Student: How can a nanobody grip a helical surface where greasy side chains lie among polar and charged ones? The target is a 14-3-3 domain-containing protein from Zymoseptoria.

Target sequence: MLHSNTTRKRALNKQETERALYLSLYELMNRASTVGDEETAFALASILAQDEHCPILYRAHAHMLLGLWLDAPESIEHAKEAITMLEEDYYDELEADGRLQDFDREQVALAKRILRMAEEKAAAVEKNVEADIGCAGPE

Starting nanobody: EVQLVESGGGLVQTGDSLRLSCAASGSIAGALGWAWFRQAPGKQRELVARVFLFGTTEYADFAKVRFTISRDTAKQTVYLQMSSLRPEDTAVYYCAVRYDRRDYWGQGTQVTVSS

This is the structural model for those sequences.
């Protein structure tokens, strides 16, 4: 009997099941974030960002959402991680396969924009603290 | 302050195509998503399509084949390409965006599809 073929079919079915699960969670994360269900969106982003079995693009997007929601330094760390994943892992894979498209380039651009937003928010908080401390009355 | 302005609506015949546009004034960098909704007289407003922050899309069942949502992030504009229009597509079409934990809505553009 061809047990190796049966084992290969079971492994492929498990992989397909895992991919379908991650796609469903990813779609739910995106929908929750858009409709304002912040609790669900944050929970899923936290789970997917840390799941090594989650597809790289979905993980990078989870990091990007966390970069939008959290305060520095975590927001900055997540945005940087998303850029690393997209530029070093996701891009290289697509470029090697000849599949890199405008959509994929836009993901890196978006991640970099999120990083700048997180840095600007952190700088604004720092400026407000300095203003409060430096607000001395006139002589 | 964010203001959304829809355009491109009008009167068309069954089978025609129509492209709606919605432009944002004011910065909405980092908006979580754009959507088109529609509301026919006497009916509840319903989702037509979304484009999420990351560029993936979601469509209502009636729109999956005939309508396409797209966006231009640099121009802060979202589009709805409608084809094979039917009289039941007659409605006021609204664009919406979720930004800074708030939903912003345009005032709507009328689409009328005659037999």
């Amino acid at each position: 009997m061809l047990h190796s073929n049966t084992t290969r079919k079971r492994a492929l079915n498990k992989q397909e099941t895992e991919r379908a699960l991650y796609l469903s969670l990813y779609e739910l994360m995106n929908r929750a974030s858009t409709v304002g269900d912040e609790e669900t969106a944050f929970a899923l982003a936290s789970i997917l960002a840390q799941d090594e079995h989650c597809p790289i693009l979905y993980r990078a997007h989870a990091h990007m959402l966390l970069g939008l929601w959290l305060d520095a330094p975590e927001s900055i760390e997540h945005a940087k991680e998303a850029i690393t994943m997209l530029e070093e892992d996701y891009y290289d894979e697509l470029e090697a396969d000849g599949r890199l498209q405008d959509f994929d380039r836009e993901q890196v651009a978006l991640a970099k924009r999120i990083l700048r937003m997180a840095e600007e928010k952190a700088a604004a908080v720092e400026k407000n603290v300095e203003a409060d401390i430096g607000c001395a009355g006139p002589e | 302050e964010v203001q959304l302005v829809e355009s491109g609506g009008g009167l068309v015949q069954t089978g025609d195509s129509l492209r709606l546009s919605c432009a944002a004034s004011g910065s909405i960098a980092g908006a979580l998503g754009w959507a088109w909704f529609r509301q026919a007289p006497g009916k509840q407003r319903e989702l037509v399509a979304r484009v999420f922050l990351f560029g993936t899309t979601e469509y209502a069942d009636f729109a999956k084949v005939r309508f396409t949502i797209s966006r231009d992030t640099a121009k802060q504009t979202v589009y709805l390409q409608m084809s094979s229009l039917r009289p039941e597509d007659t409605a006021v079409y609204y664009c919406a965006v979720r930004y800074d934990r708030r939903d912003y809505w345009g005032q709507g553009t009328q689409v009328t599809v005659s037999s």

Tutor: It has to cover hydrophobic surface without stranding polar groups away from water. The structures here are models, so every effect on binding is a prediction. Numbering runs sequentially along each chain, not by an antibody scheme.

Student: What does glycine in place of Phe52 do in the binder's CDR2?

Tutor: Predicted affinity increases, and we keep it. The ring lies against the target's Asn30, Arg31 and Thr34, whereas glycine only grazes Thr34. Removing bulk from this polar patch may let the binder settle differently: CDR1 gains contacts with the target's Trp69 and Arg113, though it loses a hydrogen bond to Thr34.

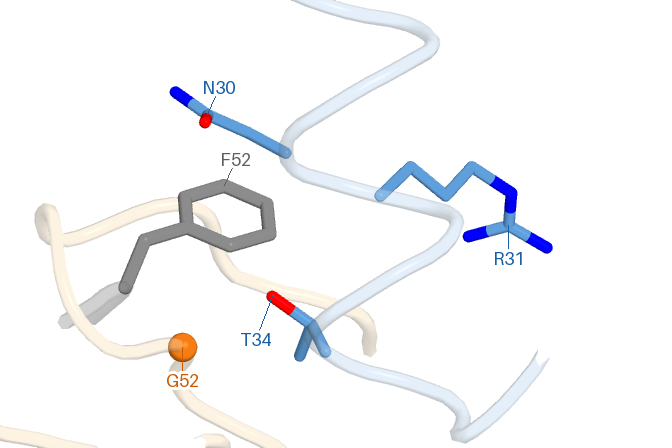
Glycine (orange) in place of Phe52 (gray), near the target's Asn30, Arg31 and Thr34 (blue). Each close-up shows one of several predicted models, with close polar atoms joined by dashes; the text goes by what most predictions agree on, which may be fewer bonds.

Student: And asparagine in place of Thr56, in the same loop?

Tutor: The modelled interface improves, so this mutation joins Gly52. Threonine only brushes the target's Asn30, Arg31 and Thr34. Asparagine's amide reaches farther and hydrogen-bonds to Thr34, which probably explains the gain.

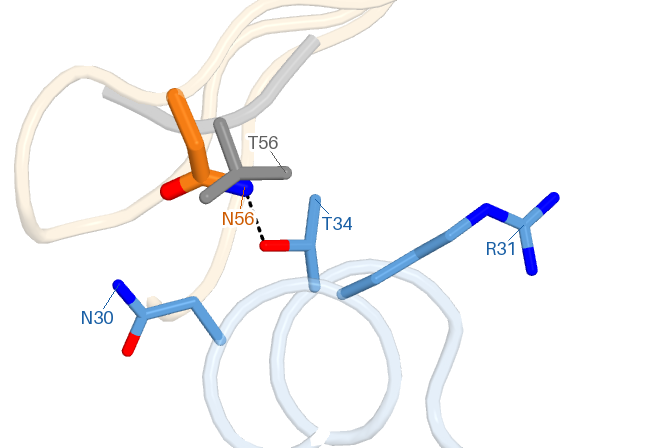
Asparagine in place of Thr56, near the target's Asn30, Arg31 and Thr34.

Student: What about serine in place of Gly52, tryptophan in place of Phe54 and serine in place of Asn56?

Tutor: This mutant is predicted to bind much more weakly. Tryptophan retains phenylalanine's contacts with the target's His61, Met64, Leu65 and Leu110 and adds a hydrogen bond to Asn30. Neither serine holds a steady contact, and the bond from position 56 to Thr34 disappears. We cannot assign the loss to any one mutation.

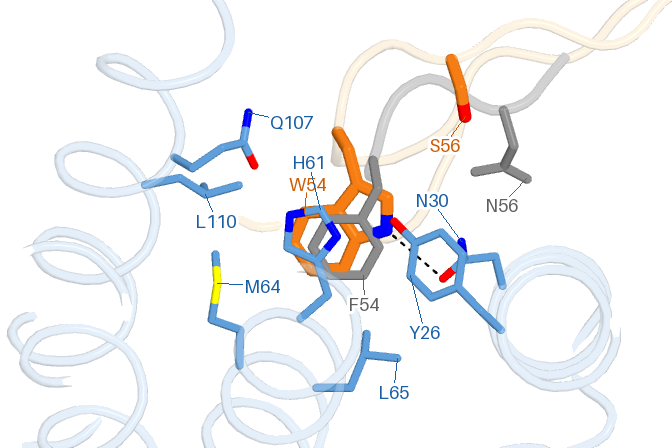
Tryptophan in place of Phe54 and serine in place of Asn56, with target residues including Asn30, His61 and Leu110.

Student: In CDR3, what about leucine in place of Arg98?

Tutor: Predicted affinity decreases sharply. Arginine touches the target's Gly36 and forms a salt bridge with Glu38. Leucine may suit these polar surroundings poorly, but the mutant has no reliable modelled placement, so the cause is uncertain.

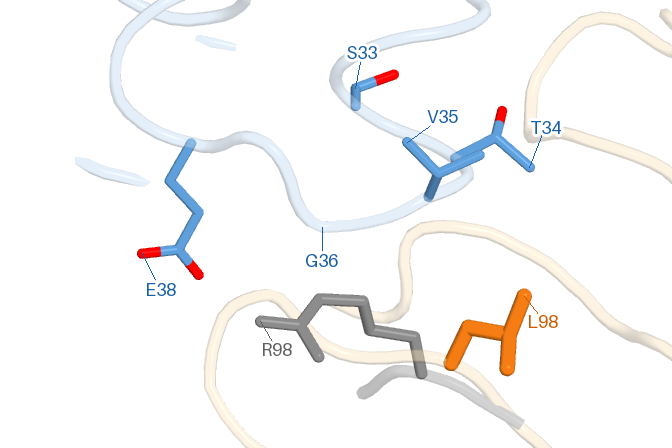
Leucine in place of Arg98, overlaid on the earlier design's pose near the target's Gly36 and Glu38.

Student: And alanine in place of Gly52?

Tutor: The modelled interface deteriorates greatly. Alanine, like glycine, hardly meets the target, but the binder's Asn56 switches its hydrogen bond from the target's Thr34 to Asn30. Perhaps even a methyl group disturbs the fit, or the loop needs a backbone shape that glycine adopts more easily.

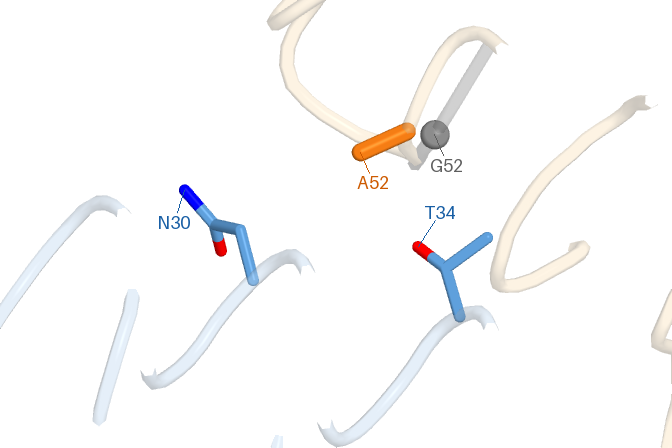
Alanine in place of Gly52, near the target's Asn30 and Thr34.

Student: What happens with serine in place of Ala29, valine in place of Gly30 and glycine in place of Arg50?

Tutor: Predicted affinity is higher, making this the best design so far. In CDR1, Ser29 makes a backbone hydrogen bond with the target's Arg113, which alanine only skims. Val30 nestles against Leu68, Arg113 and Ile114, where glycine offers almost nothing. In CDR2, removing Arg50 gives up contact with the target's Val35 but takes a positive charge away from its Arg31. Each could help, and their shares are unknown.

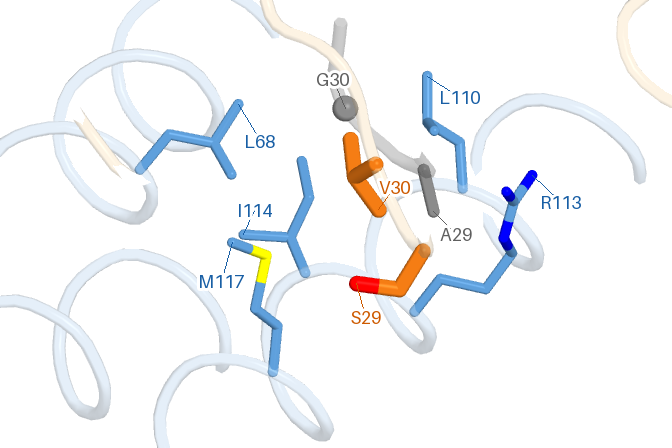
Valine in place of Gly30 and serine in place of Ala29, with target residues including Leu68, Arg113 and Ile114.

Student: From there, what about arginine in place of Ser29, threonine in place of Val30 and tyrosine in place of Leu53?

Tutor: Predicted affinity is much lower. Arg29 loses the hydrogen bond and brings a like charge near the target's Arg113. Thr30 trades the target's Ile114 for Met117. Tyr53 keeps leucine's contacts with Leu68 and Leu110 and adds Ile114, while the binder's Phe54 loses Leu110. Repulsion and crowding are both plausible.

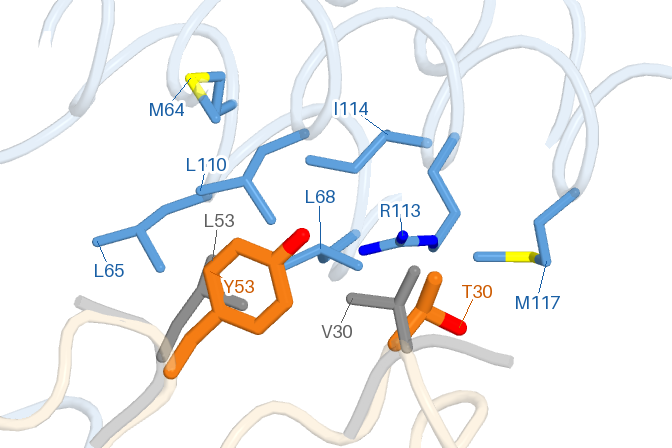
Threonine in place of Val30 and tyrosine in place of Leu53, with target residues including Leu68, Leu110 and Ile114.

Student: And threonine in place of Ser29, proline in place of Val51 and isoleucine in place of Tyr59?

Tutor: The modelled interface deteriorates markedly. Position 29 loses its hydrogen bond to the target's Arg113, while positions 51 and 59 scarcely reach the target before or after. The binder's Leu53 and Asn56 also lose interactions, so proline might distort CDR2, though this mutant cannot isolate that.

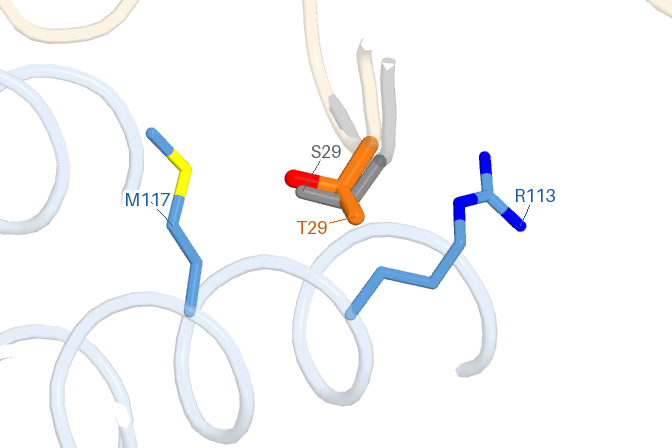
Threonine in place of Ser29, near the target's Arg113 and Met117.

Student: What does tyrosine in place of Leu32 do in CDR1?

Tutor: Predicted affinity is about the same, and leucine stays. Both rest against the target's Trp69. Tyrosine also reaches Leu68, but the binder's Leu53 loses that contact, so gains and losses may cancel.

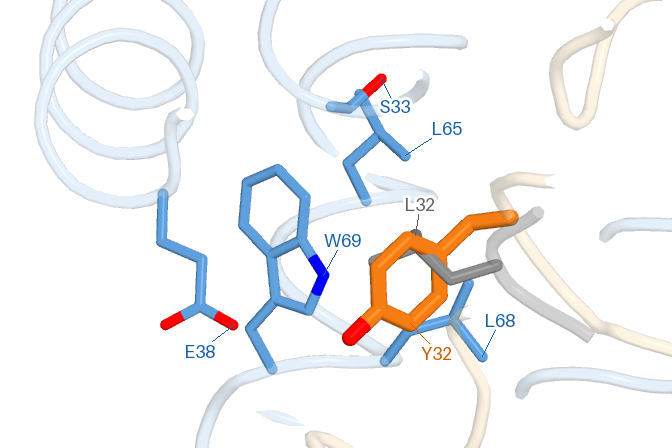
Tyrosine in place of Leu32, with target residues including Leu68 and Trp69.

Student: And leucine in place of Phe54?

Tutor: The mutant is predicted to bind more weakly. Of the target's His61, Met64, Leu65 and Leu110, leucine keeps only His61. It is hydrophobic, but apparently too small to span the pocket as the ring does.

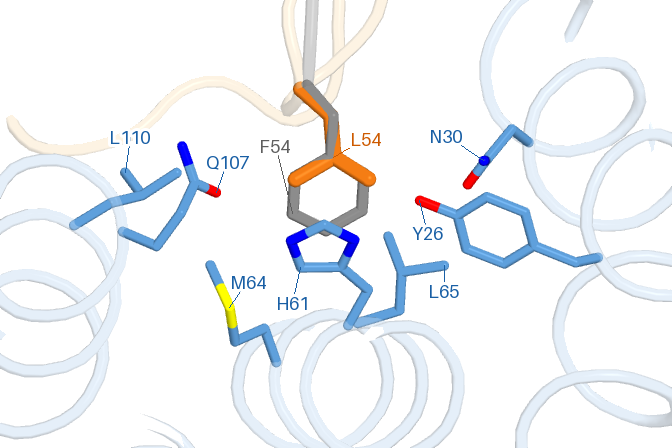
Leucine in place of Phe54, with target residues including His61, Met64, Leu65 and Leu110.

Student: What about glutamate in place of Arg98?

Tutor: Predicted affinity barely moves, and arginine stays. The salt bridge with the target's Glu38 gives way to neighboring negative charges, and the contacts do not explain why that is tolerated. The bridge seems dispensable here, so its loss alone may not explain the leucine result, which comes from an earlier design.

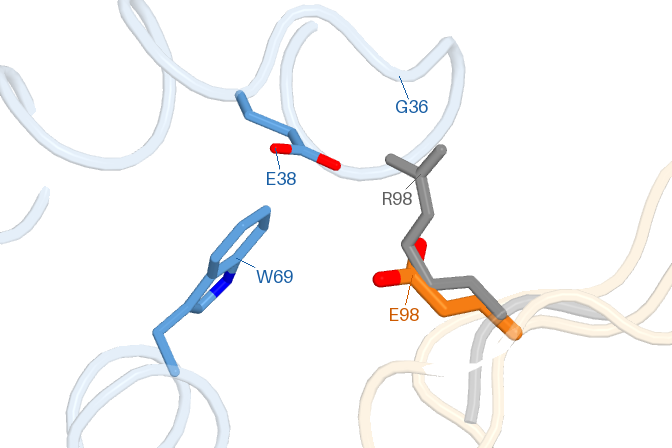
Glutamate in place of Arg98, near the target's Gly36, Glu38 and Trp69.

Student: And phenylalanine in place of Val30?

Tutor: Predicted affinity decreases steeply. The ring keeps the target's Leu68 and Arg113 and reaches Leu110 and Met117, but loses Ile114. Meanwhile, the binder's Leu32 comes away from Trp69 and its Leu53 from Leu68, suggesting that the extra bulk displaces neighbors.

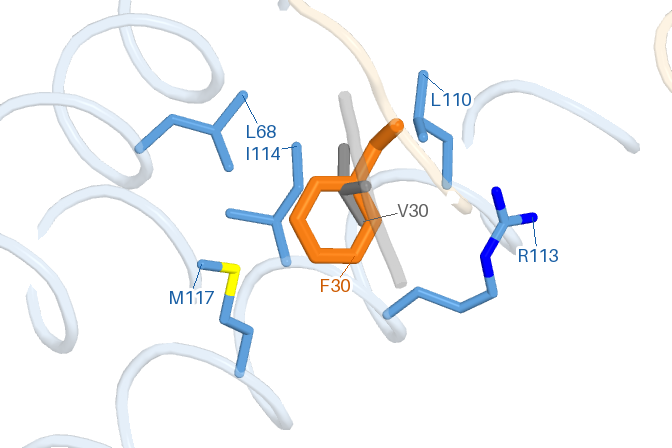
Phenylalanine in place of Val30, near the target's Leu68, Leu110, Arg113, Ile114 and Met117.

Student: What about lysine in place of Phe54?

Tutor: This mutant is predicted to bind far more weakly. Lysine leaves the pocket and lies against the target's Tyr26 and Asn30, probably because burying a charge among hydrophobic residues is costly. The binder's Leu53 picks up Met64 and Leu65, apparently without making up for the ring.

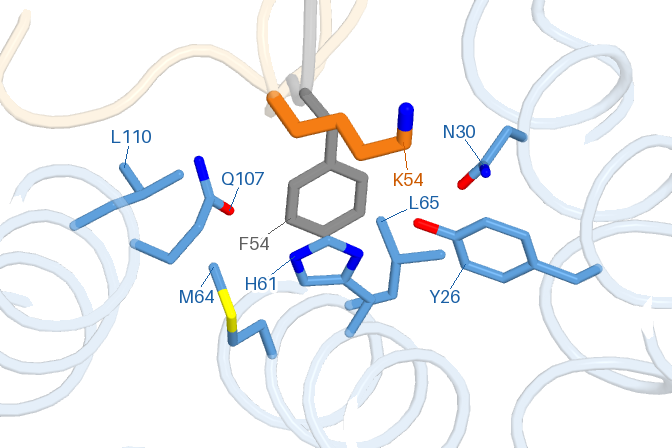
Lysine in place of Phe54, with target residues including Tyr26, Asn30, Met64 and Leu65.

Student: And lysine in place of Arg101, in CDR3?

Tutor: The modelled interface is essentially unchanged, so arginine remains. Either residue lies along the target's Trp69, hydrogen-bonds to its backbone and forms a salt bridge with Asp71, despite Lys121 nearby. A long, positive side chain seems sufficient.

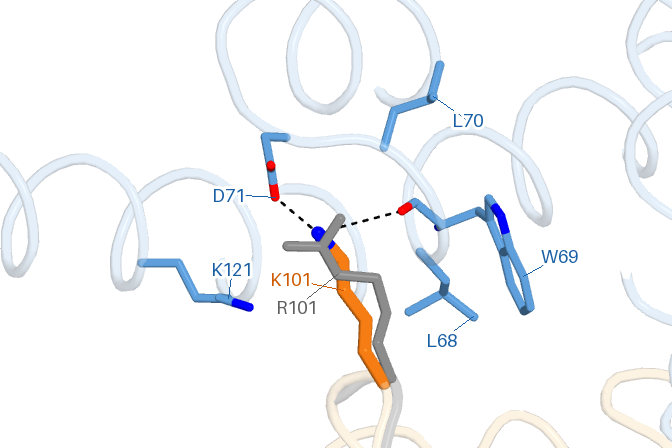
Lysine in place of Arg101, with target residues including Trp69, Asp71 and Lys121.

Student: What about serine in place of Val51, serine in place of Gly52 and phenylalanine in place of Leu53?

Tutor: Predicted affinity is far lower. Beforehand, Val51 and Gly52 just graze the target's Thr34, and Leu53 contacts Leu68 and Leu110. The mutant cannot be placed with confidence, so its contacts are unknown. The loss fits a preference for glycine at 52 without isolating it.

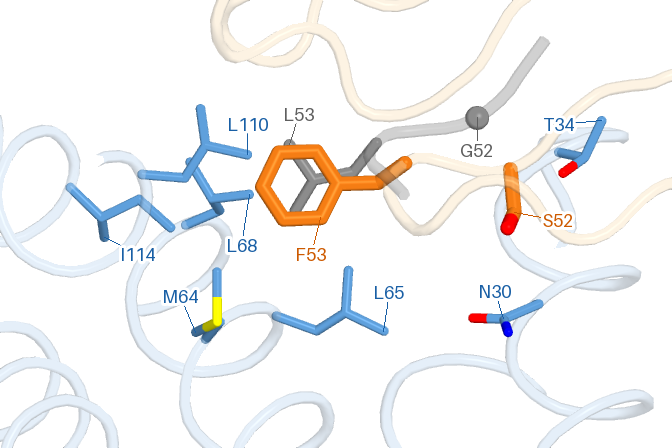
Phenylalanine in place of Leu53 and serine in place of Gly52, with target residues including Thr34, Leu68 and Leu110.

Student: Which design comes out best overall?

Tutor: The one carrying Ser29, Val30, Gly50, Gly52 and Asn56. Its interface is modelled with confidence, and its predicted affinity is far higher than the starting nanobody's.

Final sequence: EVQLVESGGGLVQTGDSLRLSCAASGSISVALGWAWFRQAPGKQRELVAGVGLFGNTEYADFAKVRFTISRDTAKQTVYLQMSSLRPEDTAVYYCAVRYDRRDYWGQGTQVTVSS

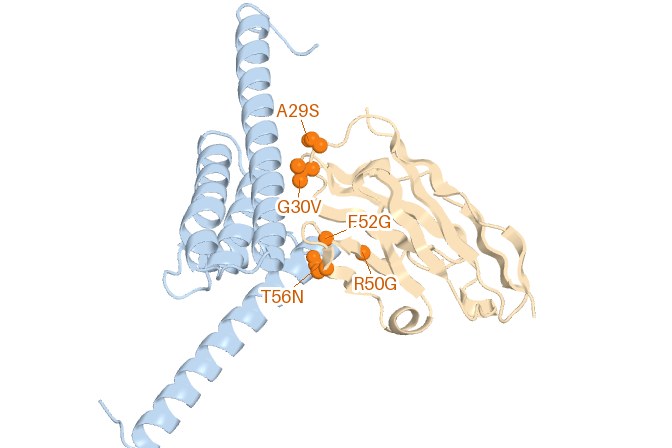
The final complex, with the target pale blue, the binder pale orange and side chains that differ from the start as orange spheres.

Student: So what does this target want from a binder?

Tutor: The predictions favor hydrophobic side chains of matching size: the binder's Phe54 in the pocket formed by the target's His61, Met64, Leu65 and Leu110, with Leu53 and a compact Val30 around the target's Leu68. Position 32 can meet Trp69 with leucine or tyrosine.

Beside the target's Asn30, Arg31 and Thr34, they favor glycine at binder position 52 and a hydrogen-bonding asparagine at 56, with the binder's Glu58 pairing with Arg31. Arginine or lysine at 101 suits the target's Asp71. Ser29 and Gly50 belong to the favored combination, though neither is tested alone.

They argue against a side chain at 52, a bulky ring at 30, a smaller or charged residue at 54 and, less certainly, leucine at 98 or positive charges facing the target's Arg31 and Arg113.